# Designing a minibinder for the ribonuclease P protein component

The target is the ribonuclease P protein component from Microbacteriaceae.

Target sequence: MLAHPNRITRGDDYRRISRRGLRVGARGLVVLGELRTDATAPTRFGFIITKRVGAAVVRNRLRRRLKAISRELLLLVPSGASFVIRVFPEAAAYDYQELRSKVRGAVLTASERLGVRAIPEQCSCGDEVE

Starting minibinder: QELSRMENYYFNFEGKNVTVQYYPGATKESLVKKLIAQGYSEKEAKSIIDFLYEMIKYLEEDQ

Folding the sequences together gives this model.
Amino acid sequence: MLAHPNRITRGDDYRRISRRGLRVGARGLVVLGELRTDATAPTRFGFIITKRVGAAVVRNRLRRRLKAISRELLLLVPSGASFVIRVFPEAAAYDYQELRSKVRGAVLTASERLGVRAIPEQCSCGDEVE
Amino acid sequence: QELSRMENYYFNFEGKNVTVQYYPGATKESLVKKLIAQGYSEKEAKSIIDFLYEMIKYLEEDQ
């Protein structure tokens, strides 16, 4: 389950990130990423699964899978970014591991291009010692 | 100076980080040749570029 602080909930944020975010493609999907103003803020995920992807049951299954994958990715990119994951119809045919591989690869590439993955340079949790 | 409105498109394609520079007047053939020159196989390059065009199409449809 993806916790509330790690969810993009505002339509304006979805629209801004979709239009202006750094775009990383993988077969069947695109990840759109941006830096959060506060580099210590939790990383957030949002999902765009339009009706052309499939019926509601298919879209709900994809959404659940994307949330699970995003929860895993928080271990690697815990703060500083917002990612919108837009899936295309081809993603409906993936099994879980294939979807996971493609989403994970695209998010990590986006994180790298944004310069987020190497943080905790500004993260208070990574300060002096853990 | 860059007046070409060139855009960089980034991909994670089968575990590889790929950058494609998309510019006005680019063709699939020219983009494929650039990837081959960077060391991708012809098969890989064609797959990446085919997906680039699909991705652009879908993103434009939502605008």

All the structures and binding outcomes here are computed predictions, and none comes from an experiment.

## The binder's tail and strands

We begin with D62E, in the binder's tail, and predicted binding is essentially unchanged. The aspartate forms salt bridges with the target's R52 and R86, while the longer glutamate finds no steady partner. A new bridge from binder E7 to target R23 may compensate. The starting design remains our baseline.

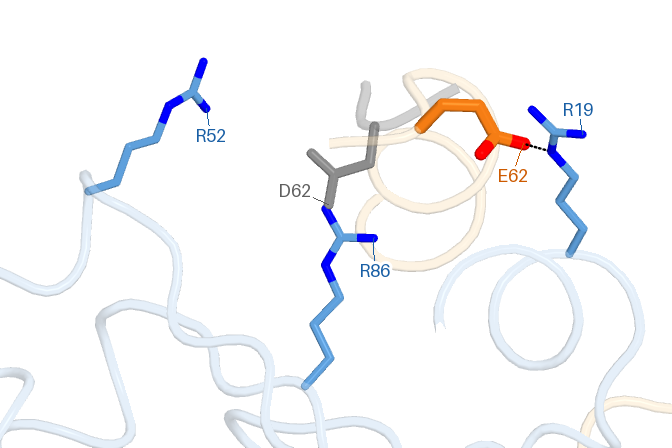
D62E beside target R19, R52 and R86, with the old side chain gray, the new one orange and target residues blue. Only one of the repeated predictions is pictured each time, with dashes for its possible hydrogen bonds; only those that persist from model to model count as bonds in the text.

Next comes Y9E, on the first strand, which is also expected to leave affinity about the same. The tyrosine only grazes target R23, and the glutamate forms a salt bridge with it. Exposed charges are already well hydrated, so pairing them may gain little.

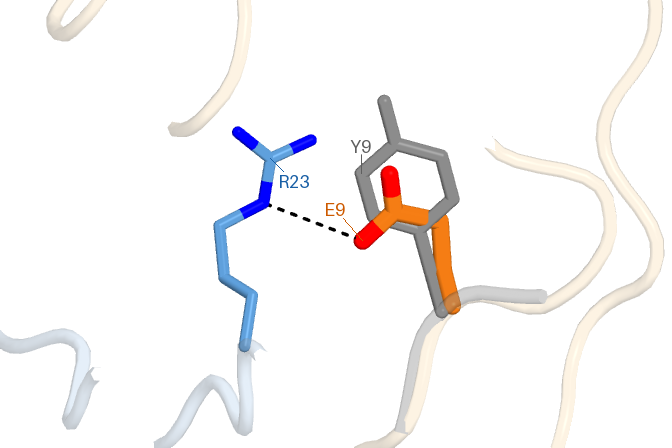
Y9E beside target R23.

Pair the loop swap E14Q with N17D on the second strand, and predicted binding is weaker. Binder E14 has no steady contact to lose, but N17 packs against target T109 and hydrogen bonds to it. The candidate has no reliable pose, so the cause stays open.

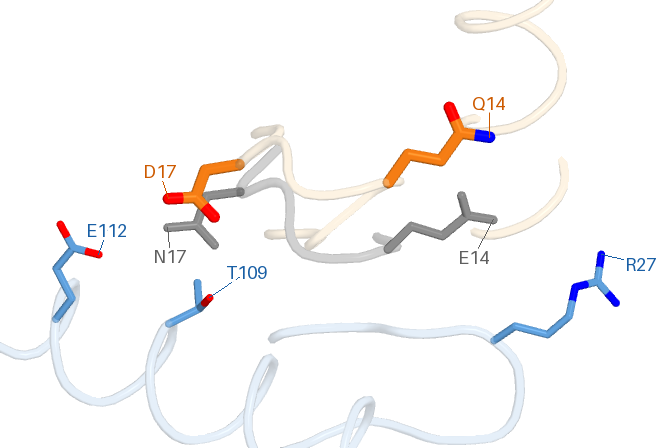
N17D and E14Q with target R27, T109 and E112.

Now take Y10H and F13I on the first strand, with F51Y and E54N on the second helix. Predicted affinity holds level. Histidine, another polar ring, keeps the tyrosine's contacts with target L22, V24, G25 and R113, and adds backbone pairing with R23. Binder I13 loosens from target R27, Y51 retains only R27, and N54 removes a negative charge near target E90. Gains and losses may cancel.

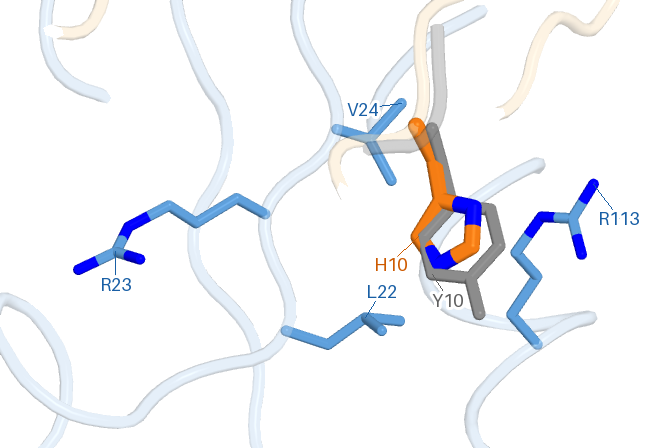
Y10H among target L22, R23, V24 and R113.

The combination Y10L, N17L, F51E and E54K likewise leaves predicted binding much as it was. Binder L10 keeps backbone pairing but gives up target L22 and the hydrogen bond to R113, and L17 lets go of T109. Meanwhile, E51 trades packing for a salt bridge with target R27, and K54 only brushes E90. No swap can be judged alone here.

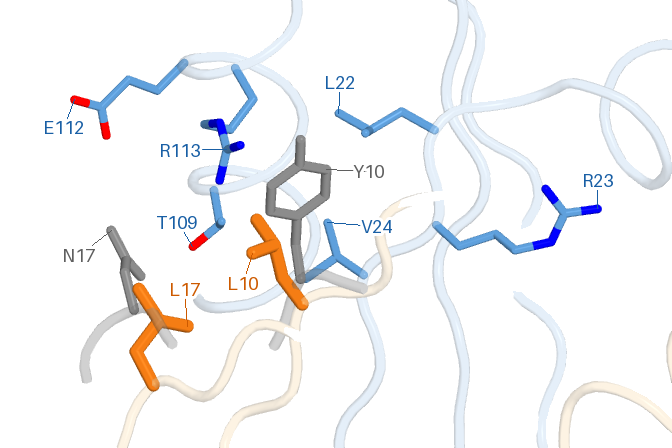
Y10L and N17L with target L22, R23, V24, T109, E112 and R113.

With N12M on the first strand and L59Q on the second helix, the candidate is predicted to bind far more weakly. In the baseline, N12 pairs with the backbone of target G25 and hydrogen bonds to T109, while L59 rests against R23. Methionine lacks asparagine's amide, and glutamine makes a greasy contact polar. Either could matter, but no trustworthy pose emerges.

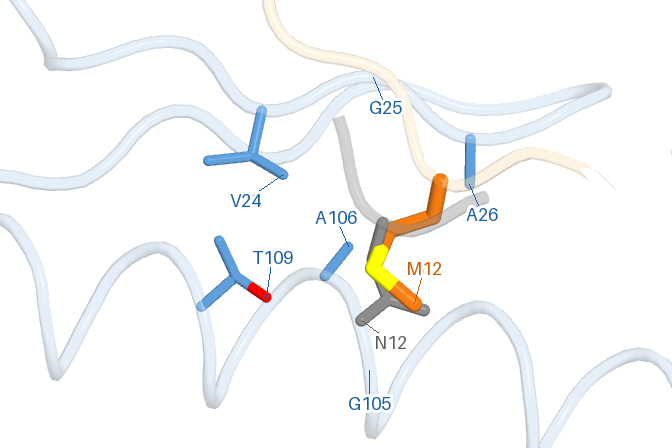
N12M among target V24, G25, A26, G105, A106 and T109.

## The start of the first strand

E7R is expected to enhance affinity. In the baseline, the glutamate has no steady partner. The arginine hydrogen bonds to the backbone of target R19 and packs along R23, and binder Y9 now engages R23 too. Positive charge looks odd beside so many arginines, but backbone carbonyls need donors, and that bond plausibly outweighs the repulsion. This candidate becomes the baseline.

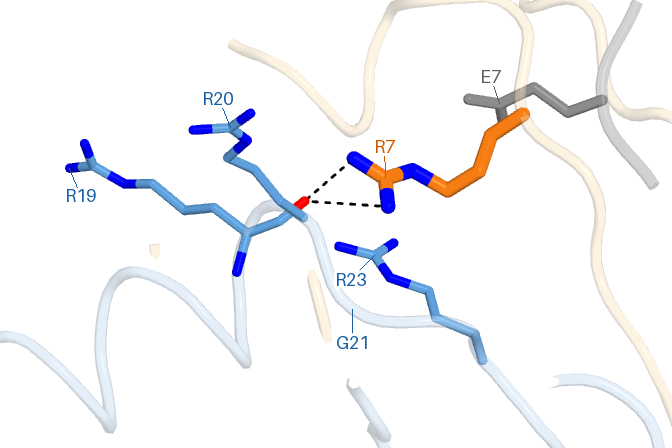
E7R beside target R19, R20, G21 and R23.

Change the same position again, R7Y, and predicted binding is weaker. Tyrosine keeps neither the bond to target R19 nor the packing on R23, which suggests that bulk cannot replace a long, flexible donor.

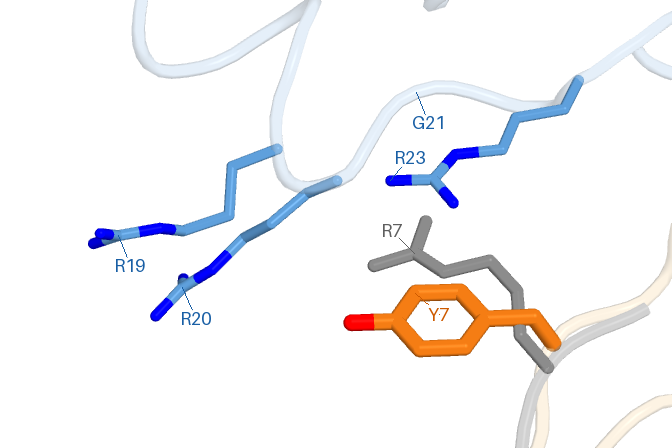
R7Y beside target R19, R20, G21 and R23.

## The second helix

S47E and Y58A together are predicted to strengthen binding. Where serine hardly reaches target R27, glutamate makes a salt bridge, as does binder E14. The alanine gives up the tyrosine's contact with target P89 but keeps F88, which binder E54 now also touches. Charge pairing or a closer fit could be responsible, and we carry both swaps forward.

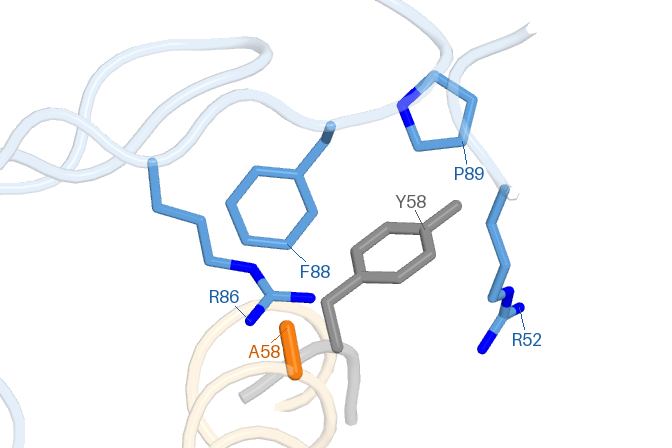
Y58A with target R52, R86, F88 and P89.

After F51I, the design is predicted to bind more tightly. Packing shifts from target G25 and A26 to A26 and R27, although binder F13 and E14 release R27. A compact, branched side chain may suit this turn of the target better than a ring. The swap joins the baseline.

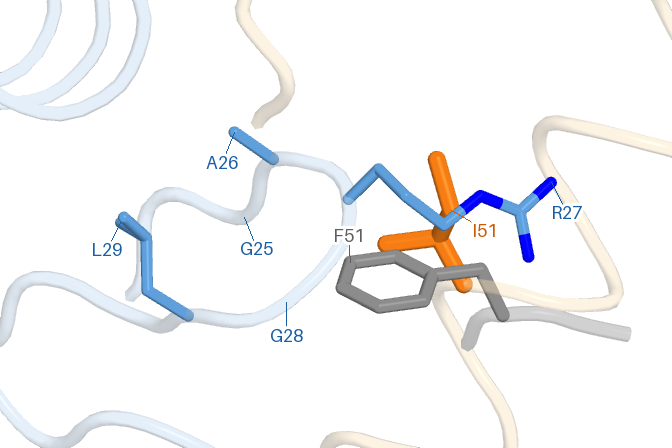
F51I against target G25, A26, R27, G28 and L29.

I51L is expected to reduce affinity. Leucine touches the same target residues, A26 and R27, so the contacts do not explain the difference. The position of the branch may matter.

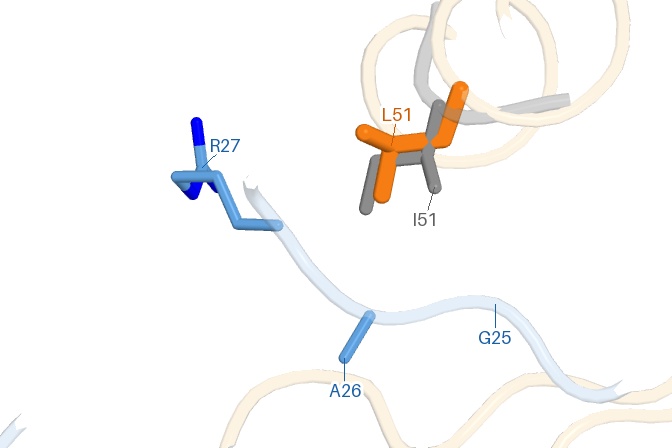
I51L against target G25, A26 and R27.

## The middle of the first strand

For Y10K, predicted binding is much weaker. The tyrosine lies across target L22, R23, V24 and R113, its backbone paired with the target's strand. Lysine yields no dependable pose, but we can infer that a positive charge is a poor substitute for a ring between hydrophobic residues and arginines.

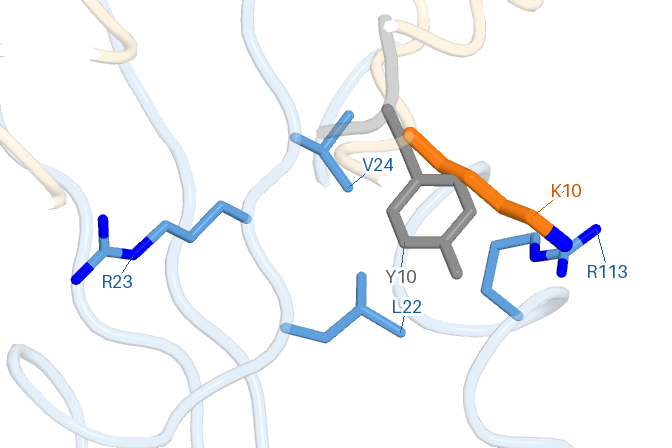
Y10K, laid onto the earlier design's pose, with target L22, R23, V24 and R113.

Combining R7M, Y9T, Y10K and E47I is also predicted to weaken binding sharply, again without a credible pose. These swaps remove the side chains that bond to target R19, R23 and R27. Yet Y10K alone is enough for a large predicted loss, so we learn little about the others.

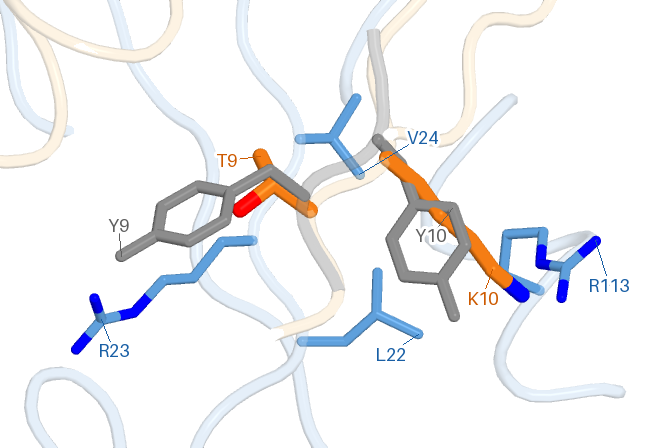
Y10K and Y9T, laid onto the earlier design's pose, with target L22, R23, V24 and R113.

## Where helix and strand meet the target

The pair I51F and L59E is expected to reduce affinity greatly. The restored phenylalanine spreads over target A26, G28, L29, V30 and F88. The glutamate bridges to target R23 but abandons L32, while binder R7 loses R19 and R23, and Y9 loses its hydrogen bond to R23. New contacts in one place seem to cost more valuable ones elsewhere.

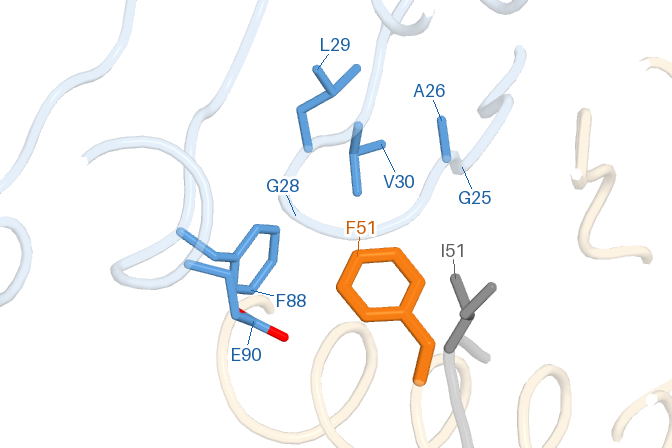
I51F with target G25, A26, G28, L29, V30, F88 and E90.

With R7D and A58D, predicted binding is far weaker. Binder D58 gains salt bridges with target R52 and R86, but D7 holds nothing steadily, and Y9 loses its hydrogen bond to R23. Adding acids against this basic target apparently cannot replace the arginine's grip, though the two swaps are not separated.

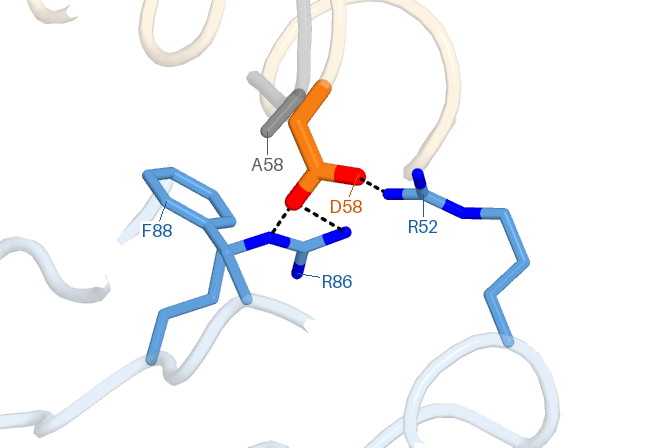
A58D with target R52, R86 and F88.

## The first strand and its surroundings

R7V, together with D50G on the second helix, is predicted to weaken binding. Valine still packs on target R23, but its side chain cannot hydrogen bond to R19. Binder position 50 has no steady contact either way, although glycine can loosen a helix.

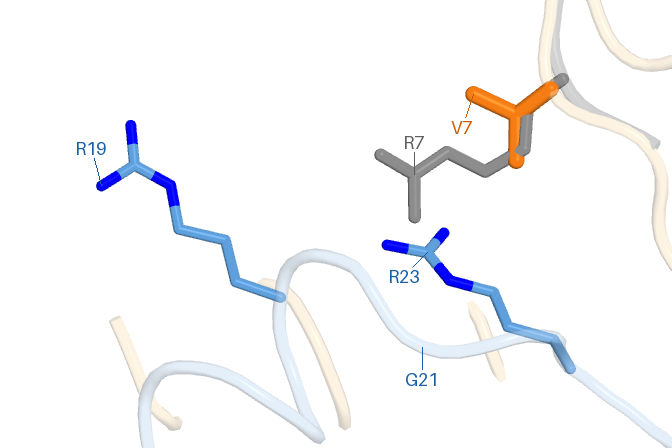
R7V, from the candidate that also carries D50G, beside target R19, G21 and R23.

On its own, R7V is also expected to reduce affinity, so D50G is not needed to explain the previous result. The bond to target R19 again disappears, and a new one from binder Y10 to target R113 does not seem to make up for it.

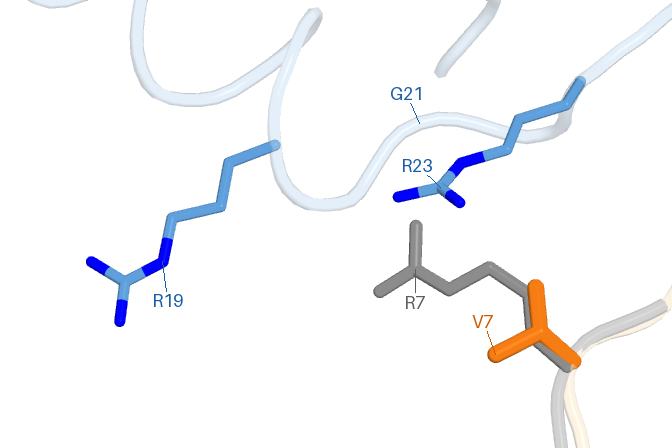
R7V alone, beside target R19, G21 and R23.

Now consider S4N and M6P in the opening loop, F11I on the first strand and Q21L on the second. Predicted binding is stronger. Binder positions 4, 6 and 21 have no steady target contact before or after, and I11 touches target G25 less than phenylalanine does. However, binder R7 now also hydrogen bonds to the backbones of target R20 and G21. Proline might stiffen the approach to the strand, but no single swap can take the credit. All four enter the baseline.

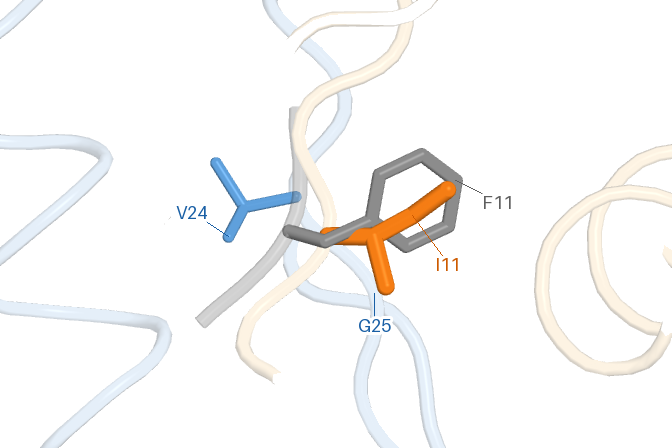
F11I beside target V24 and G25.

With Y10L, the candidate is predicted to bind much more weakly. Leucine keeps target V24 and R113 and reaches T109, but loses L22 and the backbone pairing with R23. Binder R7 also lets go of R19 and R20. The same swap appeared in an earlier combination with no predicted cost, so the ring may matter more once R7 is anchored nearby.

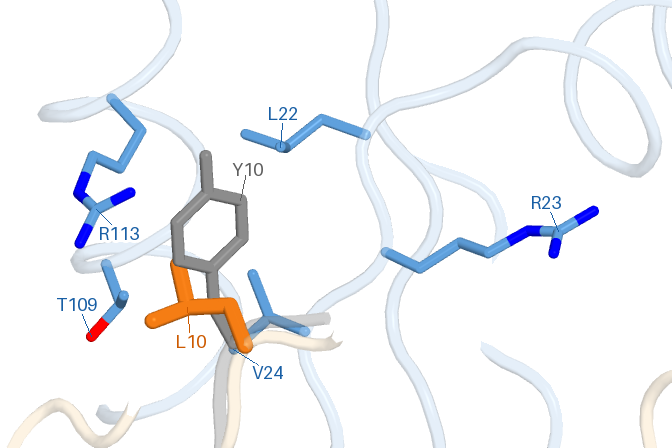
Y10L among target L22, R23, V24, T109 and R113.

## The whole interface

The best design carries S4N, M6P, E7R, F11I, Q21L, S47E, F51I and Y58A. It is predicted to bind far more tightly than the starting design, and its modelled interface is confident.

Final sequence: QELNRPRNYYINFEGKNVTVLYYPGATKESLVKKLIAQGYSEKEAKEIIDILYEMIKALEEDQ

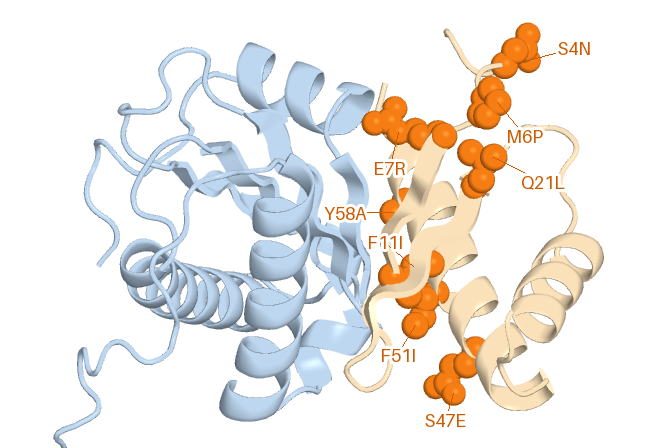
The final complex, with the target pale blue, the binder pale orange and side chains that differ from the start as orange spheres.

The predictions favor a binder strand that pairs with the target's backbone at R23 and G25. On that strand, they favor arginine at 7, donating hydrogen bonds to the backbone of target R19, R20 and G21, and a ring at 10 covering L22, V24 and R113. Binder Y9 holds target R23, and the amide of N12 suits G105 and T109, though its role is never tested alone.

On the helix, the predictions favor isoleucine at 51 over leucine or phenylalanine and, as a pair, glutamate at 47 facing target R27 with alanine at 58 against F88. Binder M55 and L59 supply hydrophobic packing on the target's sheet, while E61 and D62 pair with target R52 and R86.

They argue against lysine at binder position 10, leucine there in the final design, tyrosine or valine at 7, and probably polar residues at 59. Although this target is rich in arginine, extra salt bridges do not reliably improve predicted binding, especially when they come at the expense of backbone hydrogen bonds and close packing.